# Designing a Minibinder Against Bacterial Dihydrofolate Reductase

The target was dihydrofolate reductase, a bacterial enzyme.

Target sequence: MKTSIVGFAKNMVIGKNQDMPWGHGLKDDLRHFKELTTGQAIIMGSKTYESLGRPLPNRQNIVISRTPSVIEGVTVVDSLDKAYAAVEPGRETFVIGGGQIYKLAMDTIDRIIATEVEGEYGGDVFFPPIDPSVWREVSREHHDADERNTHAFDFVTYERI

Starting binder: MSDDDPPSAEAILANLVEIDEELPEEFGVESTDEDEDKIWDLFKEAGGKKSIYEAQVEYVRSQ

Backbone model:
């Protein structure tokens, strides 16, 4: 199973100045990300890894980079196909960005697990359009804004038709 | 494939949840949602000059 996991607003924006456009106040979305990816494999671009500064624990960390490098606790490959081939048996695959990695993976993933945040925001990074002739919404769970979450959002799952 | 792809904010923010489990054991500091917000502020103030993990270490050591 290959899944892109992503948060975006109604206008498909995912990033603004290296932040989420709605800020970082969706604490339950952060826990949701951890719960889904723990024990699995995560695939990311090199700039995303540089911003993390260490591998996320309890997961297989795979970084796509054209620049050869050796990073302790990280599998470094130079293509998405090599990233998929590097996933250890028994692990699911999660594509976690950035925006170019999401775009590259769009033709190869089986599933999208989206956090759809209420509203439209300015920003400079976008998730690709989710074409309803290719993708079917299979579940939607609504969450109101509350003391842990500054905005309302839905957890949404899409599967390839 | 481009190495200049902007970083994923969600993946970076995912580190903050891991801070909750690591801070008490590694540095003897319990983390809260407030601690996560302060670490994020340090990361943003650095303007790309440090990782979120470096901001975490700096924060914990300042406590």
């Amino acid at each position: 199973m290959k899944t892109s996991i992503v948060g975006f607003a109604k206008n498909m924006v995912i990033g603004k100045n290296q932040d989420m456009p709605w800020g970082h106040g969706l604490k339950d979305d952060l826990r949701h990300f951890k719960e889904l990816t723990t024990g699995q494999a995560i695939i990311m671009g090199s700039k995303t890894y540089e911003s993390l500064g260490r591998p996320l624990p309890n997961r297989q960390n795979i970084v796509i980079s054209r620049t050869p490098s050796v990073i302790e606790g990280v599998t470094v490959v130079d293509s998405l196909d090599k990233a998929y081939a590097a996933v250890e048996p028994g692990r699911e695959t999660f594509v976690i960005g950035g925006g170019q990695i999401y775009k590259l993976a769009m033709d190869t993933i089986d599933r999208i697990i989206a956090t759809e945040v209420e509203g439209e925001y300015g920003g400079d990074v976008f998730f690709p359009p989710i074409d309803p002739s290719v993708w079917r919404e299979v579940s939607r769970e609504h969450h109101d804004a509350d003391e842990r979450n500054t905005h309302a959002f839905d957890f949404v799952t899409y599967e390839r038709i | 494939m481009s190495d200049d792809d902007p970083p994923s904010a969600e993946a970076i923010l995912a580190n903050l949840v891991e801070i909750d489990e690591e801070l008490p054991e590694e540095f003897g500091v319990e983390s809260t949602d407030e601690d996560e917000d302060k670490i994020w502020d340090l990361f943003k103030e650095a303007g790309g000059k440090k990782s979120i993990y470096e901001a975490q270490v700096e924060y914990v050591r300042s406590q």

Every structure and every effect on binding described here was computed by a model, not measured.

## Round 1

The first round tried p.Asp5Asn/p.Leu13Tyr, one change in the binder's N-terminal loop and one on helix 1. The pair ranked lower, so the starting design stayed as the reference. Asp5 had hydrogen-bonded to the backbone of target Gly98, Gln100 and Ile101; Asn5 kept only contacts with Gln100 and Ile101. Tyr13 gained hydrogen bonds to target Asp19 and the His24 backbone. Losing the charged anchor in the loop may have cost more than the tyrosine brought.

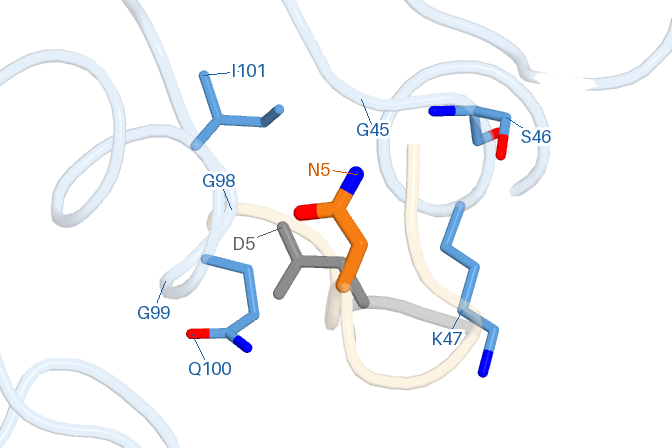
Close-up of p.Asp5Asn near target Gly98, Gly99, Gln100 and Ile101, with the old side chain gray, the new one orange and the target blue. In every panel, a dashed line is a polar contact in that particular model; the description keeps to bonds found in a majority of the models.

## Round 2

Next came p.Asp20Gly/p.Glu21Leu, neighbors on helix 1. The calculation disfavored them, and the reference stood. Asp20 had only grazed target Arg31, but Glu21 had formed a salt bridge with target Lys34, which a leucine cannot do. That loss is a plausible reason, though the model settled on no dependable placement for this variant, so its new contacts cannot be read.

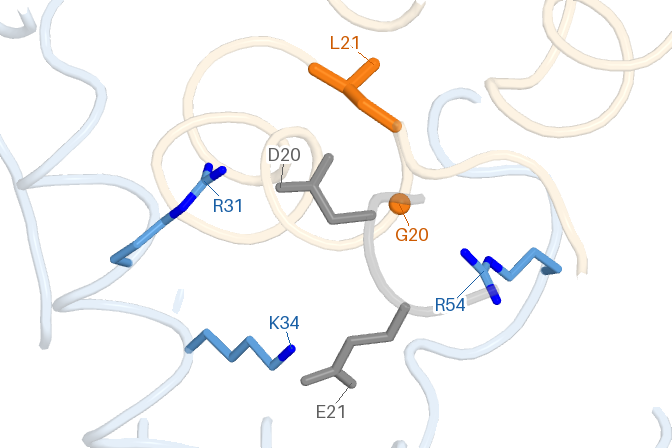
Close-up of p.Asp20Gly/p.Glu21Leu, laid onto the earlier design's pose, with target Arg31, Lys34 and Arg54.

## Round 3

This round combined p.Asp3Pro/p.Glu10Arg/p.Glu22Asp, the first in the loop and the others on helix 1. The set was predicted to be tolerated, ranking level with the reference, which was kept. Glu10 had sat close to target Asp29, a like charge. Arg10 formed a salt bridge with Asp29 and a hydrogen bond to Thr115, but gave up contact with Phe33 and a hydrogen bond to the Gly7 backbone. Asp22 kept the salt bridge to target Arg54, and residue 3 touched the target only lightly either way. Asp5 also lost its bond to the Ile101 backbone, so gains and losses may have cancelled.

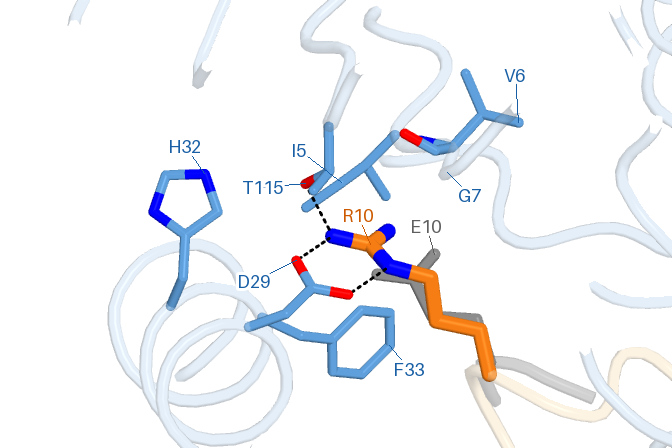
Close-up of p.Glu10Arg with target Asp29, Phe33 and Thr115.

## Round 4

Round 4 paired p.Glu21Phe on helix 1 with p.Ser51Thr in the loop before helix 3. It was predicted to diminish binding, and the reference did not move. Phe21 swapped the salt bridge to target Lys34 for contact with target Pro57. Thr51 sat more firmly against target Ser51, Leu52 and Gly53 than the binder's serine had. The lost charge pairing may explain the drop, but the two changes were not separated.

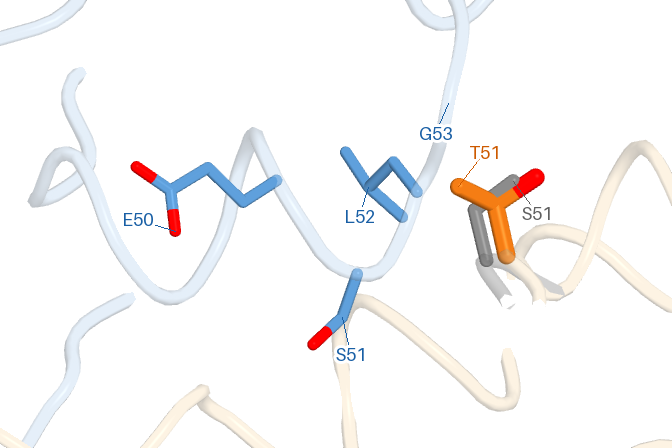
Close-up of p.Ser51Thr with target Glu50, Ser51, Leu52 and Gly53.

## Round 5

Here the changes were p.Ser8Glu/p.Val17Ile/p.Glu22Arg, one in the loop and two on helix 1. Together they were predicted to destabilize the complex, leaving the reference in place. Ser8 had bonded through its own backbone to target Thr48 and through its side chain to the Ile96 backbone. Glu8 reached the Gly99 backbone instead, the whole pose shifted, and Asp5 lost much of its hold on Gly98 and Gln100. Ile17 still met Leu30 and Lys34. Arg22 could no longer pair with target Arg54, since both are positive, which may have contributed.

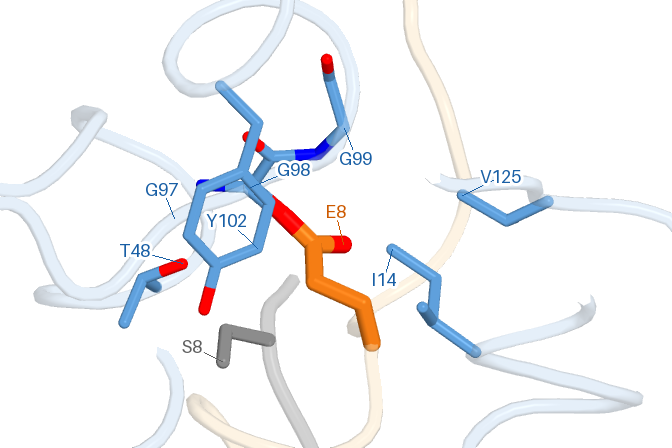
Close-up of p.Ser8Glu with target Thr48, Gly97, Gly98, Gly99 and Val125.

## Round 6

Round 6 made p.Glu10Leu/p.Trp40Gln, on helices 1 and 2. The double change ranked lower, and the reference was retained. Leu10 kept Val6, Met20 and Phe33 of the target and added Ile5, but lost the bond to the Gly7 backbone. Trp40 had both touched and hydrogen-bonded target Asp19 and His24; Gln40 only touched His24. Glutamine's smaller, non-aromatic side chain is a likely part of the problem.

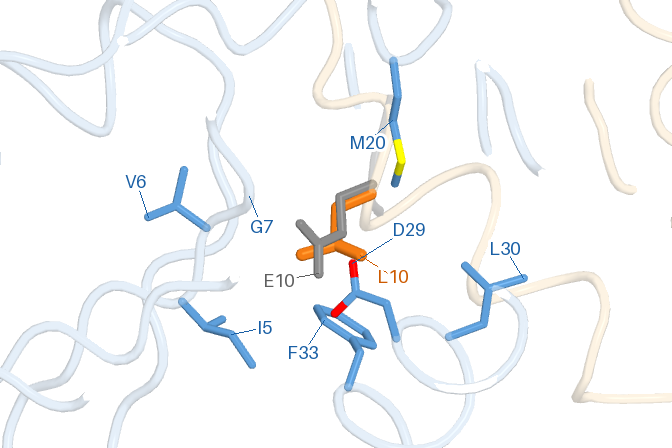
Close-up of p.Glu10Leu with target Ile5, Val6, Met20, Asp29 and Phe33.

## Round 7

The next pair was p.Leu13Gln/p.Glu36Lys, again on helices 1 and 2. It was disfavored by the calculation, so the reference carried on. Gln13 held target Met20 and His24, and even gained Leu30 and a bond to the His24 backbone. Glu36, however, had formed salt bridges with target Lys27 and Arg31, and Lys36 found no lasting partner. Placing a positive charge opposite two others probably hurt.

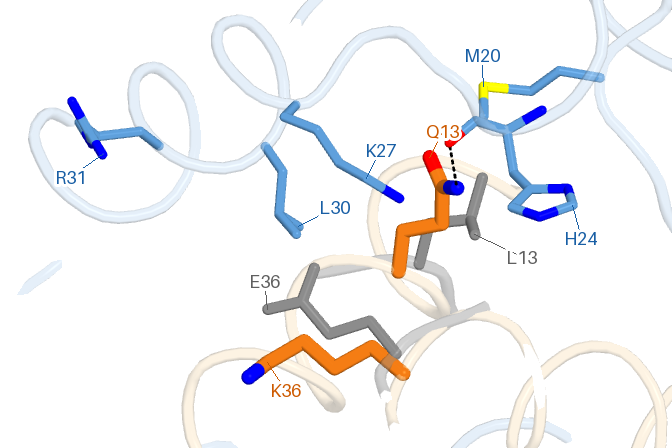
Close-up of p.Leu13Gln/p.Glu36Lys with target Met20, His24, Lys27, Leu30 and Arg31.

## Round 8

Round 8 tested p.Glu18Trp on helix 1 with p.Lys44Asn at the end of helix 2. It was predicted to be damaging, and the reference was unchanged. Glu18 had formed salt bridges with target Lys34 and Arg59, and Lys44 had bonded to the Asn17 backbone. Tryptophan carries no charge to replace the glutamate's, a possible reason, but the variant's placement was too uncertain to show what replaced those contacts.

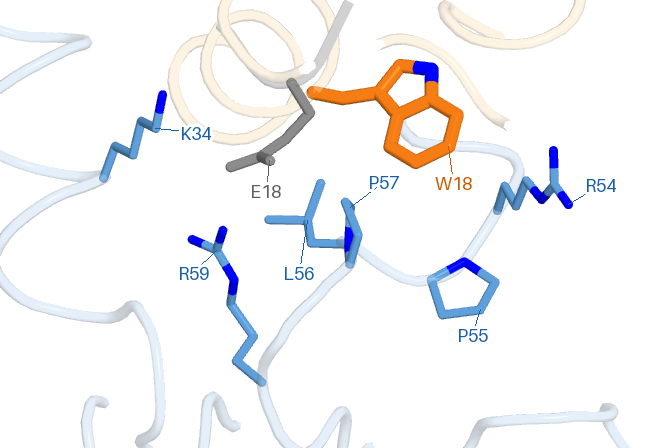
Close-up of p.Glu18Trp with target Lys34, Leu56, Pro57 and Arg59.

## Round 9

Two loop neighbors changed together: p.Asp5Trp/p.Pro6Leu. They ranked below the reference, which remained. Leu6 still met target Val125, as Pro6 had. Trp5 touched Lys47 and Gln100 but made none of Asp5's backbone hydrogen bonds, and nearby Ser8, Ala9 and Glu10 each lost a contact. Trading a small charged group for a large, mostly nonpolar one looks like a poor fit here.

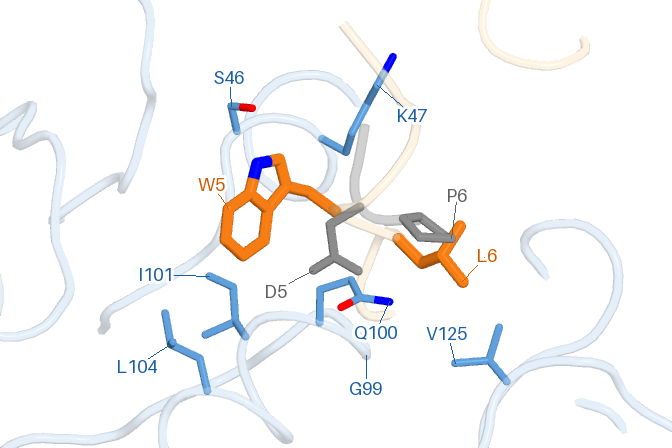
Close-up of p.Asp5Trp/p.Pro6Leu with target Lys47, Gly99, Gln100, Ile101 and Val125.

## Round 10

Helix 1 took both changes this time, p.Leu13Gln/p.Val17Met. The pair was predicted to weaken binding, so the reference held. Gln13 again lay against target Met20, His24 and Leu30. Met17 kept Leu30 but lost Arg31 and Lys34. On helix 2, Asp33 lost its salt bridge to target Arg148 and Glu36 lost the one to Arg31. Those missing charge pairs may account for the result, though neither change was tested alone.

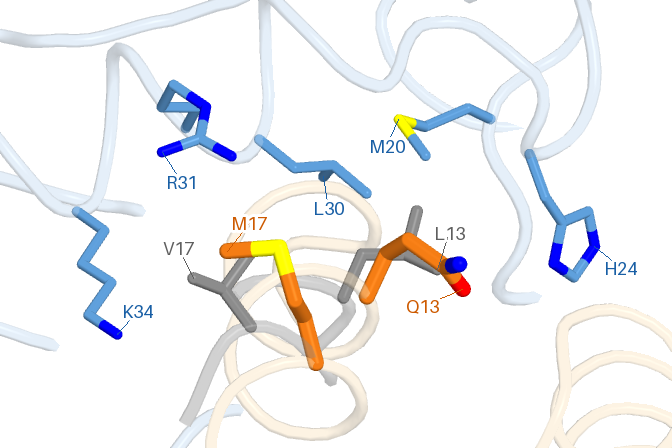
Close-up of p.Leu13Gln/p.Val17Met with target Met20, His24, Leu30, Arg31 and Lys34.

## Round 11

The changes were p.Asp3Ser/p.Asn15Val/p.Ile52Tyr, in the loop, helix 1 and helix 3. The trio came out lower, and the reference stayed. Asn15 had hydrogen-bonded target Arg54, which valine's side chain cannot do. Ile52 had touched target Leu52 and bonded backbone to backbone with Ser51. No reliable placement emerged for the variant, so the lost hydrogen bond is only a candidate cause.

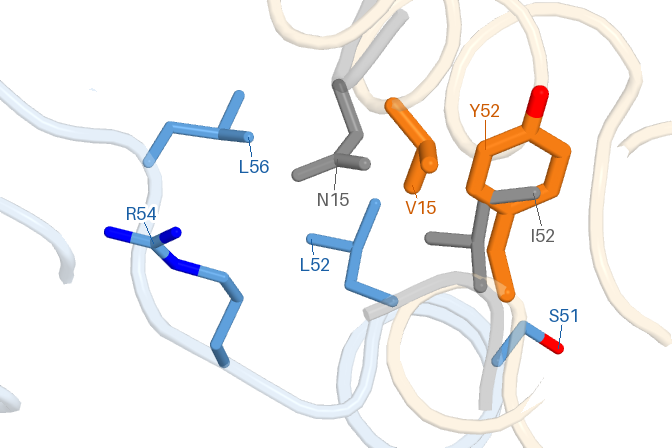
Close-up of p.Asn15Val/p.Ile52Tyr with target Ser51, Leu52, Arg54 and Leu56.

## Round 12

Round 12 introduced p.Met1Glu at the chain's start and p.Ser51Val before helix 3. The predicted loss was large, and the reference was kept. The old contacts do not explain it: Met1 had no lasting one, and the binder's Ser51 only brushed target residues Glu50 to Gly53. The model gave no trustworthy pose to fill the gap.

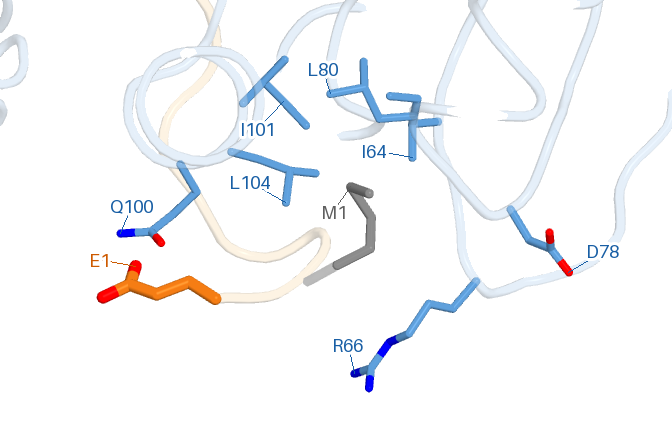
Close-up of p.Met1Glu, laid onto the earlier design's pose, with target Ile64, Arg66, Gln100 and Ile101.

## Round 13

Now p.Asn15Tyr/p.Phe43Leu/p.Ile52Trp were tried, on helices 1, 2 and 3. This set fell far below the reference, which stood. Asn15 had met target Leu52 and Arg54, Phe43 had lightly touched Ser51, and Ile52 had held Ser51 and Leu52. Tyrosine and tryptophan are much bulkier than what they replaced, so crowding is possible, but the variant's pose was too unsure to confirm it.

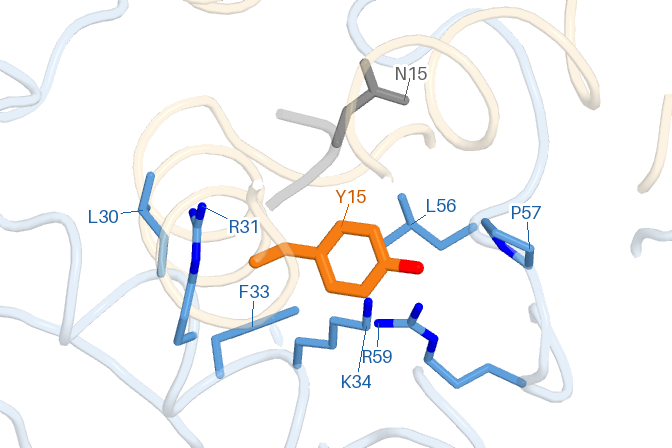
Close-up of p.Asn15Tyr, laid onto the earlier design's pose, with target Phe33, Lys34, Leu56 and Pro57.

## Round 14

This round made p.Ser8Ala in the loop and p.Ala14Val on helix 1. Binding was predicted to diminish, and the reference remained. Ala8 lost every steady contact, including the backbone bond to target Thr48 and the side-chain bond to the Ile96 backbone. Val14 no longer met Phe33. Alanine has no hydroxyl to restore the Ile96 bond, which may be part of the cost.

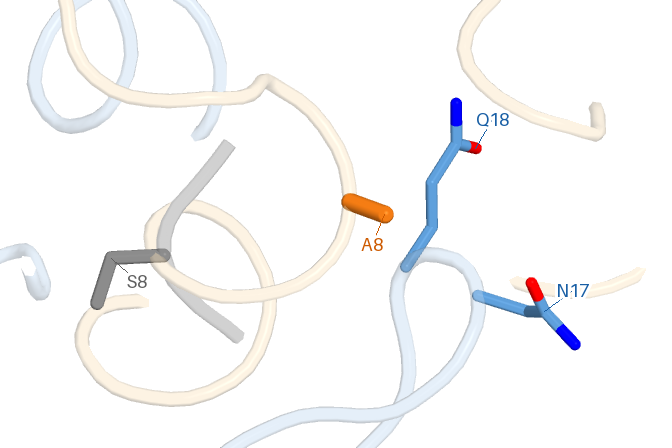
Close-up of p.Ser8Ala, with the old binder laid onto the new pose, and target Asn17 and Gln18.

## Round 15

Positions 18 and 44 returned as p.Glu18Pro/p.Lys44Arg. The combination was predicted to be strongly destabilizing, and the reference did not change. Glu18's salt bridges to target Lys34 and Arg59 were again at stake, as was Lys44's bond to the Asn17 backbone. Proline tends to break helices, and position 18 lies within helix 1, so that is a reasonable suspicion. No confident placement was available to test it.

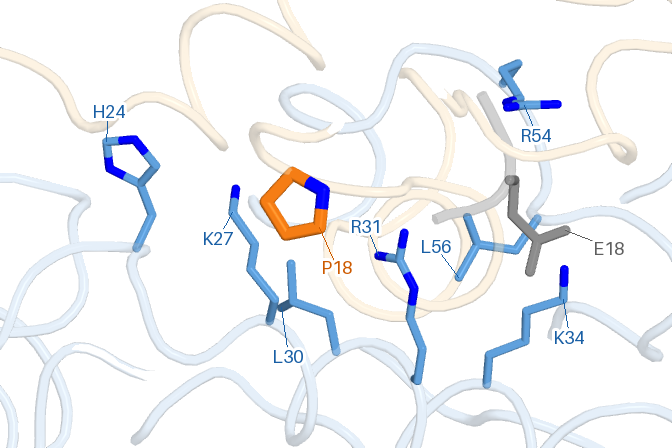
Close-up of p.Glu18Pro, laid onto the earlier design's pose, with target Leu30, Arg31, Lys34 and Leu56.

## Round 16

Helix 1 received p.Glu10Arg/p.Asn15Ala. The pair was favored by the calculation and became the new reference. Arg10 again paired with target Asp29 and bonded Thr115, now also touching Ile5. Ala15 gave up the hydrogen bond to Arg54 and only skimmed Leu52 and Leu56. Replacing a like charge with an opposite one beside Asp29 fits the gain, but Arg10 had only broken even in different company in round 3, so credit stays shared.

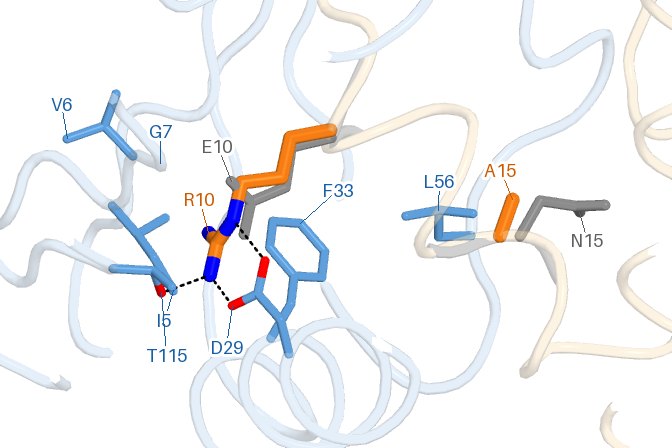
Close-up of p.Glu10Arg/p.Asn15Ala with target Asp29, Phe33, Leu56 and Thr115.

## Round 17

Building on that design, this round made p.Ile12Val/p.Ile19Phe, also on helix 1. It was predicted to boost binding by a wide margin, and the reference moved again. Ile19 had barely reached target Arg54; Phe19 lay against Arg54, Leu56 and Pro57. Val12 kept Ser51 and added Leu52. Ala15 and Glu18 now met Leu56 too, although Val17 lost its contacts with Lys34. The larger nonpolar surface of phenylalanine probably helped.

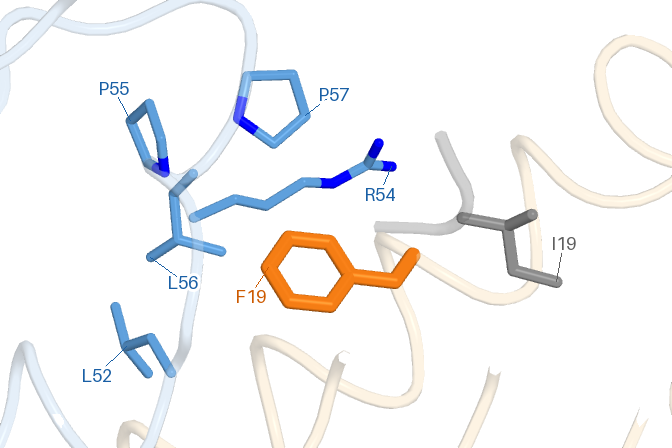
Close-up of p.Ile19Phe with target Leu52, Arg54, Leu56 and Pro57.

## Round 18

Three changes followed: p.Glu22Asp on helix 1 and p.Asp37Glu/p.Lys44Leu on helix 2. They were predicted to be advantageous, and this design became the reference. Residue 22 made only light contact before and after. Glu37 kept the hydrogen bond to target His24 and added direct contact, perhaps because its side chain is longer. Leu44 gave up Lys44's salt bridge with Asp19 but touched both Gln18 and Asp19. The contributions were not separated.

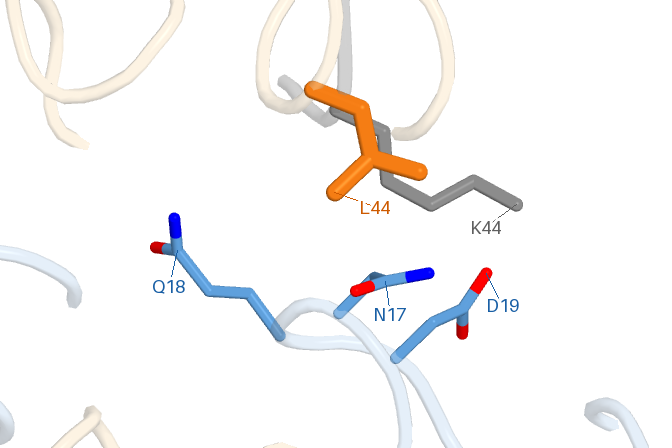
Close-up of p.Lys44Leu with target Asn17, Gln18 and Asp19.

## Round 19

The last round tried p.Asp3Asn in the loop and p.Val12Ile on helix 1. It ranked about level, so the reference from round 18 was kept. Asp3 had hydrogen-bonded target Ser46 and touched Arg66; Asn3 only skimmed Lys47. Ile12 met Ser51 and Leu52 just as Val12 had. The contacts lost at position 3 do not show up in the ranking, and the reason is unclear.

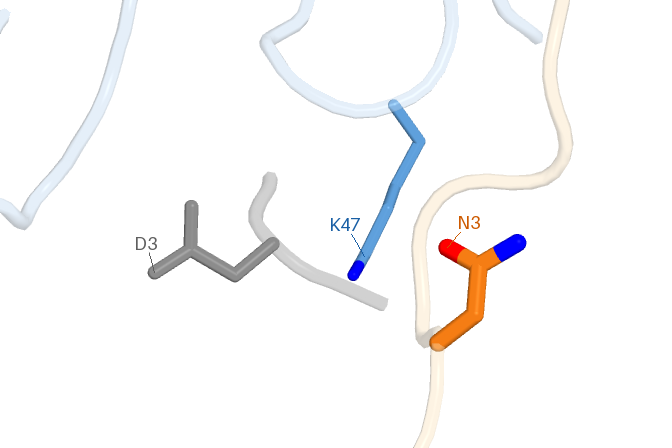
Close-up of p.Asp3Asn, with the old binder laid onto the new pose, and target Lys47.

## The best design

The best design overall was the one from round 18, predicted to bind far better than the start.

Final binder: MSDDDPPSARAVLAALVEFDEDLPEEFGVESTDEDEEKIWDLFLEAGGKKSIYEAQVEYVRSQ

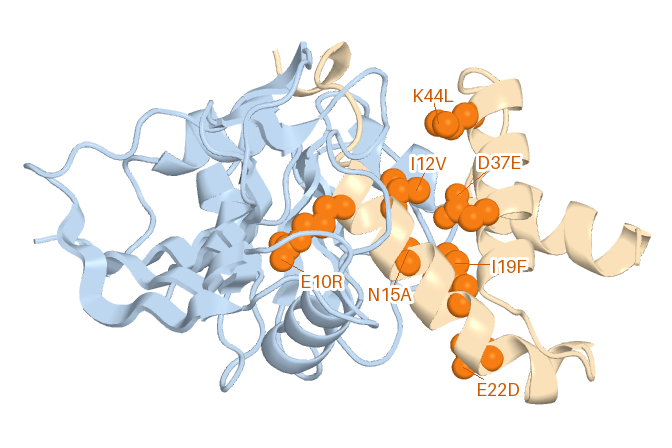
The whole final complex, target pale blue and binder pale orange, with the side chains that differ from the start as orange spheres.

## What this target wants from a binder

The predictions favor a loop that grips the target's backbone. Asp5 reaches Gly98 through Ile101, and Ser8 holds Thr48 and Ile96. Every replacement tried at either position sat in a lower-ranked design, though always with other changes.

On helix 1, they favor arginine at 10, facing Asp29, and a small residue at 15, where alanine did well but valine and tyrosine did not. Phenylalanine at 19 suits the patch formed by Arg54, Leu56 and Pro57. Leucine at 13 and valine at 17 were never improved upon. Valine and isoleucine at 12 look interchangeable. Acids at 18 and 21 suit the positive Lys34 and Arg59.

On helix 2, they favor tryptophan at 40 beside Asp19 and His24, an acid at 37 for His24, and acids at 33 and 36 near Lys27 and Arg31. Leucine at 44 was accepted, while asparagine and arginine there appeared in losing sets.

The things to avoid are positive charge at 36, proline within helix 1, and large aromatics at 15 or 52. Changes to the binder's Ser51 also fared badly. Because nearly all of these changes were tested in company, each lesson is a lean to be checked singly, and at the bench.